The binder covered one face of the β-sheet of small ribosomal subunit protein bS6 from Bacillota, along with a neighbouring helix. This surface offered an exposed strand edge and a nonpolar patch ringed by charged side chains.

Target sequence: MKYEMLYLIDSSIAEDAREALIAKFEGLVASLGGKVLSTDKWGVKKLAYPIDYKSDAFYVLMTFEADGSSIKELDRVCGITDGVLRRMITKAN

Starting 64-residue minibinder: GRELIIDVFLSEFDDSPETYKEYREMLKEMLEHRGIPPGAKIEPRRIKVNGLNIIRFIVDVDDN

The predicted pose of the binder on its target:
């Protein structure tokens, strides 16, 4: 099944640390038996309301194929990863 | 169609108003980035599918 994960990275971290986070999640999808279709880096955007006293974040949209059983682990890992302020895994029906 | 049904998948269940607000805002950002401004219509419904916790959003896309 096809899913999307929108996640918000702390804009204050260095570019190479940010790229490492993106690569981490692409690798995690692959390790769970999925396939990354695209990763779209939106860049820094202002937040509608502060998150952890921050007023902006770096937005990344990852589109991927995975088995539904993998989604729980992906959400869990993303949610405990330093530098990730928020994440949301979606499927359009 | 004029309505999109988008499921948000949760590893941890949290139905607080703050959590719904956060997902609603993130969903609006995702749709706006694609050039689809979402309507303000939100009908969140909690469901379980194969052990996954889901919040279902019904998004009214007005293309008039």
């Amino acid at each position: 099944m096809k899913y999307e994960m929108l996640y918000l990275i702390d804009s204050s971290i260095a570019e190479d640390a940010r790229e490492a986070l993106i690569a981490k999640f692409e690798g995690l999808v692959a390790s769970l038996g999925g396939k990354v279709l695209s990763t779209d880096k939106w860049g820094v955007k202002k937040l509608a309301y502060p998150i952890d006293y921050k007023s902006d974040a770096f937005y990344v949209l990852m589109t991927f194929e995975a088995d539904g059983s993998s989604i729980k682990e992906l959400d869990r890992v993303c949610g405990i990863t330093d530098g990730v302020l928020r994440r949301m895994i979606t499927k359009a029906n | 169609g004029r309505e999109l049904i988008i499921d948000v998948f949760l590893s941890e269940f949290d139905d607080s108003p703050e959590t719904y607000k956060e997902y609603r805002e993130m969903l609006k950002e995702m749709l706006e980035h694609r050039g689809i401004p979402p309507g303000a219509k939100i009908e969140p419904r909690r469901i379980k599918v194969n052990g996954l916790n889901i919040i279902r959003f019904i998004v009214d896309v007005d293309d008039n």

The binder's first strand paired with target residues Ile89 to Asn93, the following loop met target Asp75, and its first helix lay across target Leu6, Trp42 and Met88. All structures and effects described here are a structural model's predictions, plausible but not verified by experiment. Each mutant was built on and compared with the template, the best design up to that point.

## Mutant 1

E12N, Y23F and N50D together were expected to help. Binder Glu12 had made no steady contact, whereas Asn12 hydrogen-bonded to target Asp75 and the Lys72 backbone. A neutral amide probably suited the acidic Asp75 better, although its effect was not isolated. Binder Phe23 still lay against target Met88, and Asp50 stayed off the interface. This mutant became the template.

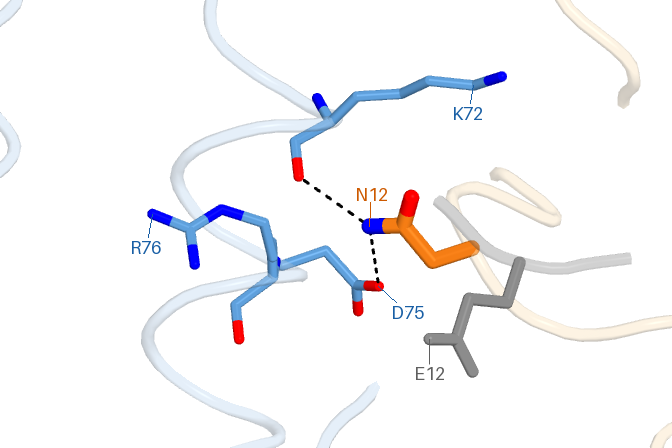
E12N, with the old side chain in gray, the new one in orange, and target Lys72, Asp75 and Arg76 in blue. Only one of the repeated predictions is pictured each time, with dashes for its possible hydrogen bonds; only those that persist from model to model count as bonds in the text.

## Mutant 2

The combination F9I, K21R and E29D was expected to hurt. Binder Ile9 kept the backbone bond to target Ile89 but lost the ring's packing against Ile89 and Lys91, and binder Asn12 lost two hydrogen bonds. Closer contacts from binder Arg21 to target Tyr49 and binder Asp29 to target Tyr59 apparently did not compensate.

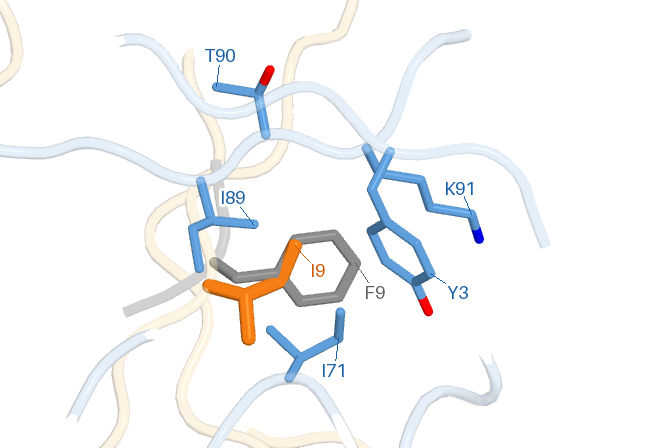
F9I beside target Tyr3, Ile71, Ile89 and Lys91.

## Mutant 3

D7L, L27R and M30L were expected to hurt badly. Binder position 7 lost its backbone bond to target Lys91, suggesting looser strand pairing. Binder Leu30 touched target Leu61 and Thr90 instead of Leu6 and Trp42, while binder Arg27 brought a charge near the target's nonpolar Met88.

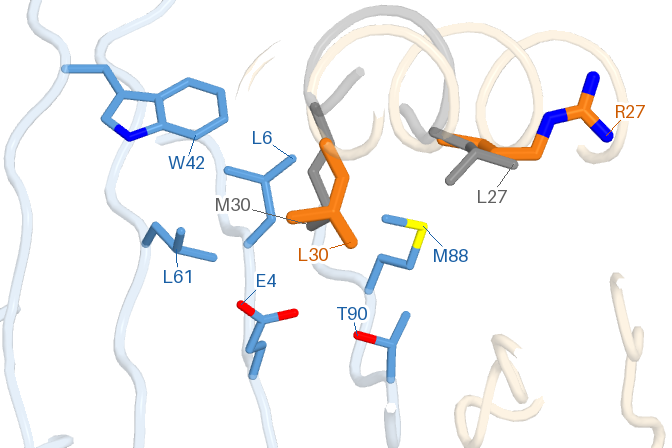
M30L and L27R with target Leu6, Trp42, Leu61, Met88 and Thr90.

## Mutant 4

Introducing F13K, E22Y and E29L was expected to hurt. Binder Lys13 gave up the phenylalanine's contact with target Arg87, perhaps through charge repulsion. Binder Tyr22 still rested on target Arg86 but could not form the salt bridge, and binder Leu29 stayed against target Tyr59.

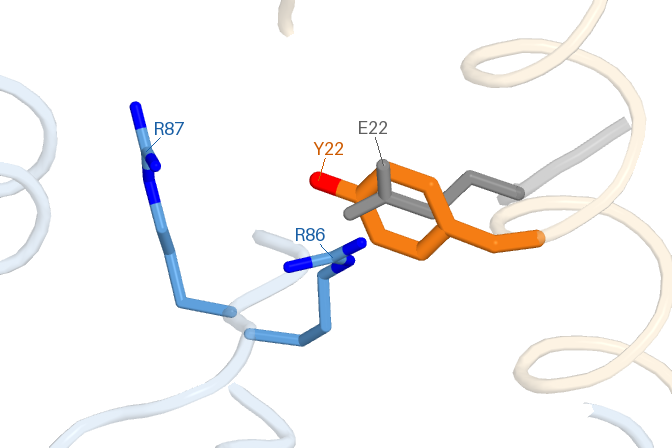
E22Y near target Arg86 and Arg87.

## Mutant 5

F9I, S11A and E25D were expected to hurt as a set. Binder Ile9 packed against only Tyr3 and Ile71 of the target. Binder Ala11 gained contacts with the target helix as Asn12 lost two hydrogen bonds there, suggesting a shifted loop. Binder Asp25 remained on target Tyr49.

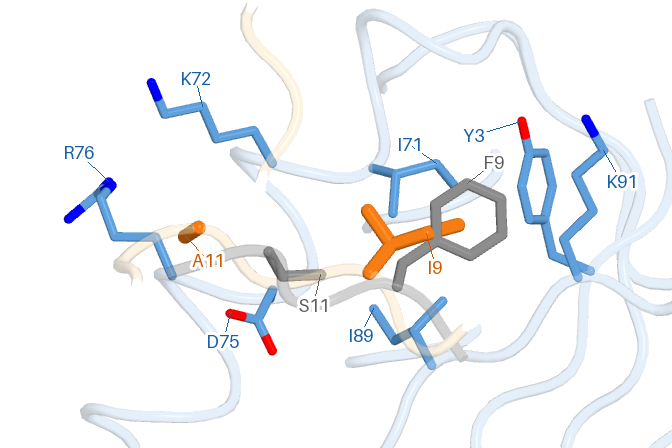
F9I and S11A with target Tyr3, Ile71, Lys72, Asp75 and Arg76.

## Mutant 6

With F9L, M30R and R34A, the change was expected to hurt. The salt bridge to target Glu4 passed from binder position 34 to Arg30, which lacked the methionine's contact with target Leu6. Binder Leu9 no longer packed against target Ile89, and binder Asn12 again lost two hydrogen bonds.

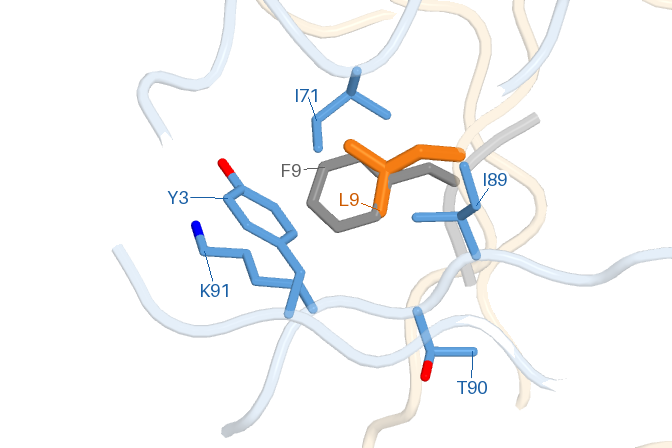
F9L among target Tyr3, Ile71, Ile89, Thr90 and Lys91.

## Mutant 7

F13D, M26V and E29Y were expected to hurt severely. Binder Asp13 left target Arg87, and binder Val26, shorter than methionine, reached target Leu6 and Met88 but not Arg86 or Arg87. Binder Asn12 lost its hydrogen bonds too. These losses seemingly outweighed binder Tyr29's new contacts with target Trp42, Lys45 and Lys46.

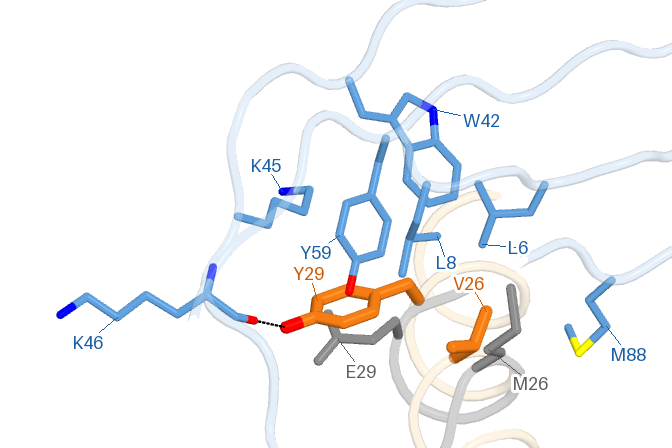
E29Y and M26V with target Leu6, Trp42, Lys45, Tyr59 and Met88.

## Mutant 8

Combining F9D, S11K and R34H was expected to hurt greatly. The binder could not be placed reliably, so its contacts offered no explanation. One plausible cost was putting a carboxylate where binder Phe9 had met the target's hydrophobic Ile71 and Ile89.

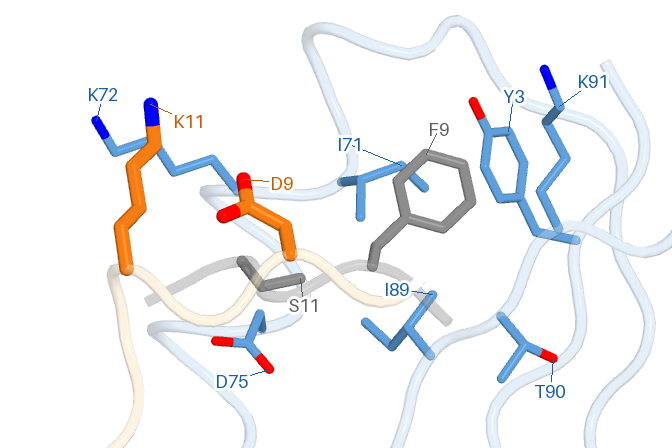
F9D and S11K with target Tyr3, Ile71, Asp75 and Ile89.

## Mutant 9

D7R, F23Y and H33F were expected to hurt by a wide margin. Binder Arg7 kept its backbone bond to target Lys91 but set two positive charges side by side. Binder Phe33 packed more broadly yet lost histidine's hydrogen bond to target Trp42. Binder Tyr23 stayed on target Met88, while binder Asn12 lost two hydrogen bonds.

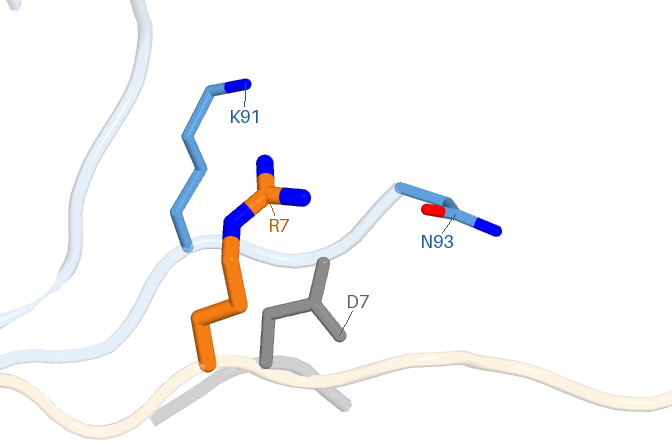
D7R next to target Lys91 and Asn93.

## Mutant 10

Together, S11A, F13H and E25D were expected to help. Binder His13 preserved a ring against target Arg87 and added a hydrogen bond to its backbone. Binder Ala11 and Asp25 kept the existing contacts with target Asp75 and Tyr49, respectively. The added bond was a likely contributor, though untested alone. All three substitutions entered the template.

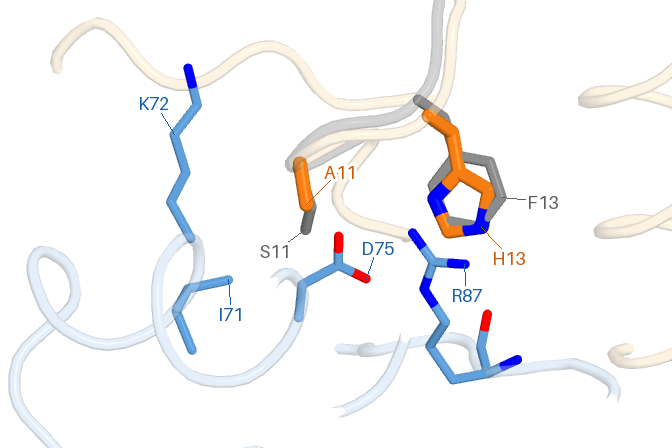
S11A and F13H with target Lys72, Asp75 and Arg87.

## Mutant 11

Y20T, K28V and R34A were expected to help, and were carried forward. Binder positions 20 and 28 had no steady target contact before or after, and Ala34 gave up the salt bridge to target Glu4. The contacts did not explain the gain.

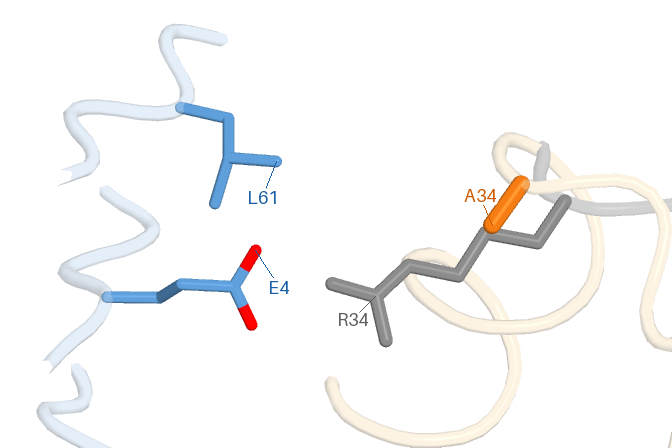
R34A near target Glu4 and Leu61.

## Mutant 12

Little change was expected from I6V, F9I and N64Q, so the template stayed. Binder Val6 still touched target Thr90, and binder Gln64 remained off the interface. Binder Ile9 again packed less widely than phenylalanine, so that loss alone might not explain mutants 2 and 5.

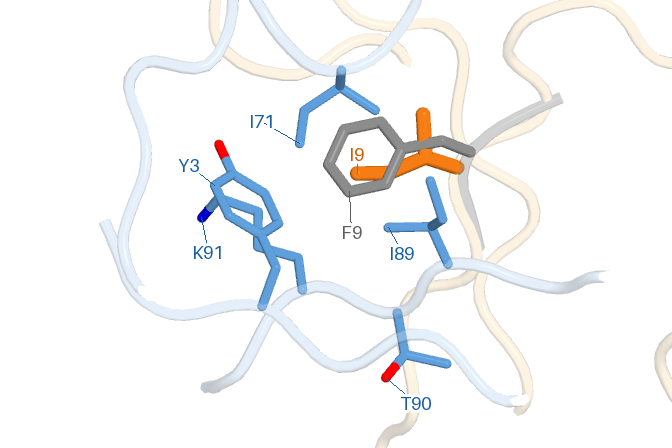
F9I with target Tyr3, Ile71, Ile89, Thr90 and Lys91.

## Mutant 13

K21R, E22M and I36Y were expected neither to help nor to hurt, and were not kept. Binder Met22 lay against target Arg86 without the salt bridge, suggesting that packing could suffice there. Binder Arg21 only grazed target Tyr49, and binder Tyr36 made no lasting contact.

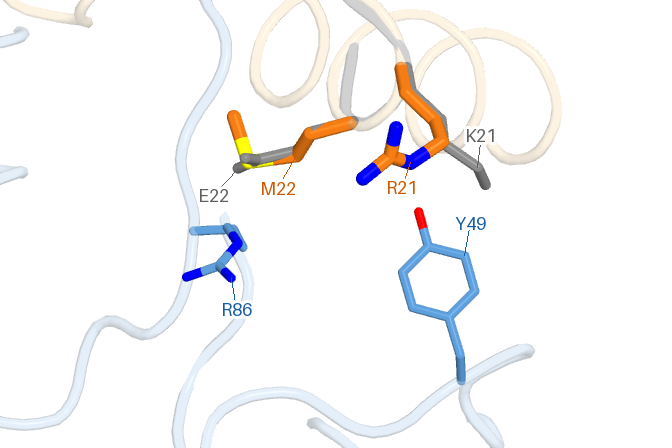
E22M and K21R with target Tyr49 and Arg86.

## Mutant 14

The set I6M, D7E and F23W was expected to hurt considerably. Binder Met6 came away from target Thr90, and binder Ile5 and Glu7 lost their bonds to target Asn93. The bulkier binder Trp23 hydrogen-bonded to the target Arg87 backbone, but binder His13 ceased to.

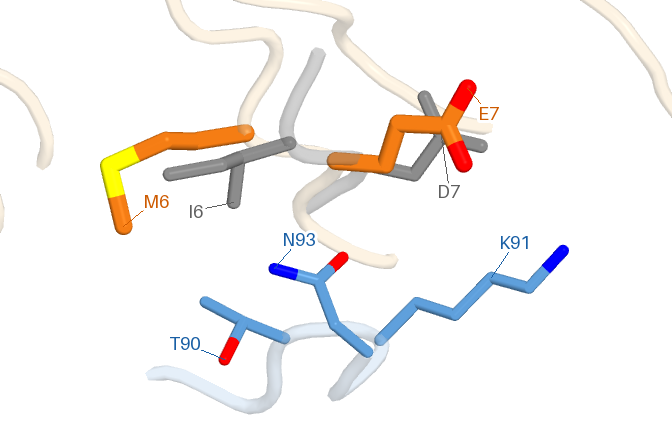
D7E and I6M along target Thr90, Lys91 and Asn93.

## Mutant 15

D7N, F9Y and L27Y were expected to hurt sharply. Binder Tyr9 kept the phenylalanine's contacts, and Tyr27 only brushed target Met88. Binder Ile5 and Asn7 lost hold of target Asn93, a small change that hardly explained so large a setback.

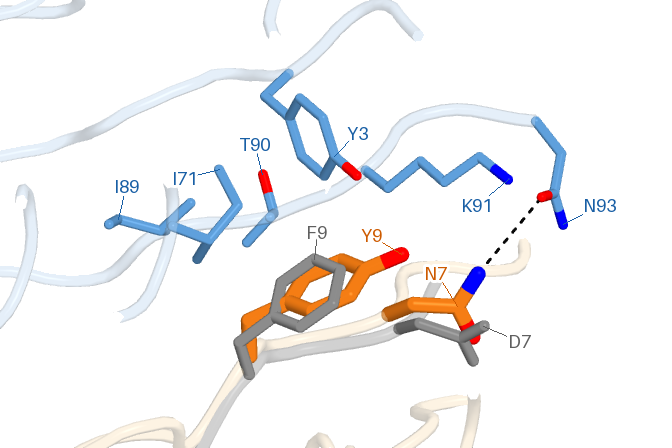
F9Y and D7N with target Tyr3, Ile71, Lys91 and Asn93.

## Mutant 16

No real difference was expected from I5V, I6V and V49A, and the template stood. Binder Val6 remained on target Thr90, and binder Ala49 lay outside the interface. Binder positions 5 and 7 lost their bonds to target Asn93, suggesting that these were dispensable.

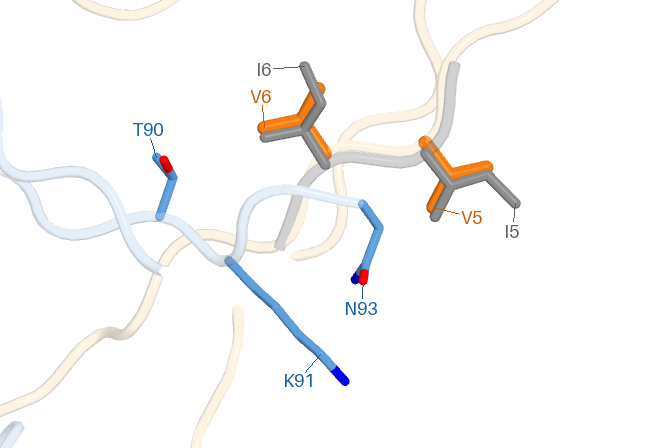
I5V and I6V beside target Thr90, Lys91 and Asn93.

## What the predictions favored

Mutant 11 was the best design and was expected to be far better than the start. It carried S11A, E12N, F13H, Y20T, Y23F, E25D, K28V, R34A and N50D.

Final sequence: GRELIIDVFLANHDDSPETTKEFRDMLVEMLEHAGIPPGAKIEPRRIKVDGLNIIRFIVDVDDN

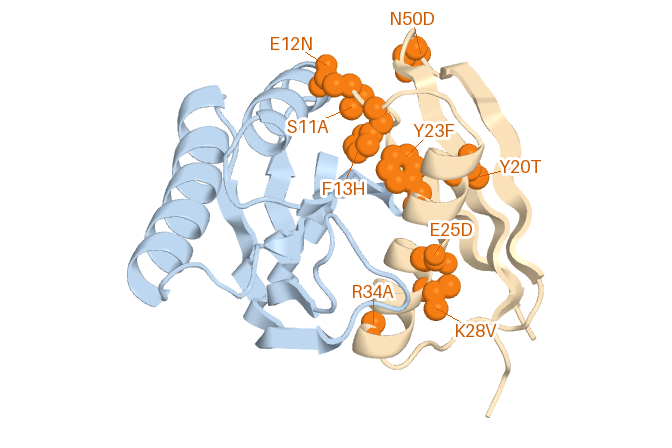
The final complex, with the target in pale blue, the binder in pale orange and side chains that differ from the start as orange spheres.

The predictions favored a binder strand paired with target Ile89 and Lys91, with aspartate at position 7. Every mutant replacing that aspartate fared far worse, though always with other substitutions present. Binder position 6 accepted isoleucine or valine, and position 9 suited a hydrophobic side chain against target Tyr3 and Ile71, most dependably phenylalanine.

In the binder loop, they favored a small residue at 11, Asn12 bonding to target Lys72 and Asp75, and His13 against target Arg87. On the binder helix, Phe23, Met26 and Met30 covered the nonpolar patch of target Leu6, Trp42 and Met88, while binder His33 hydrogen-bonded to target Asp40 and Trp42. Salt bridges to target Glu4 and Arg86 appeared optional.

Judging from grouped substitutions, the changes to avoid in the binder were charges at 9, 13, 27 or 30, shorter side chains at 26 or 30, a ring larger than phenylalanine's at 23, and anything that pulled Asn12 from the target helix.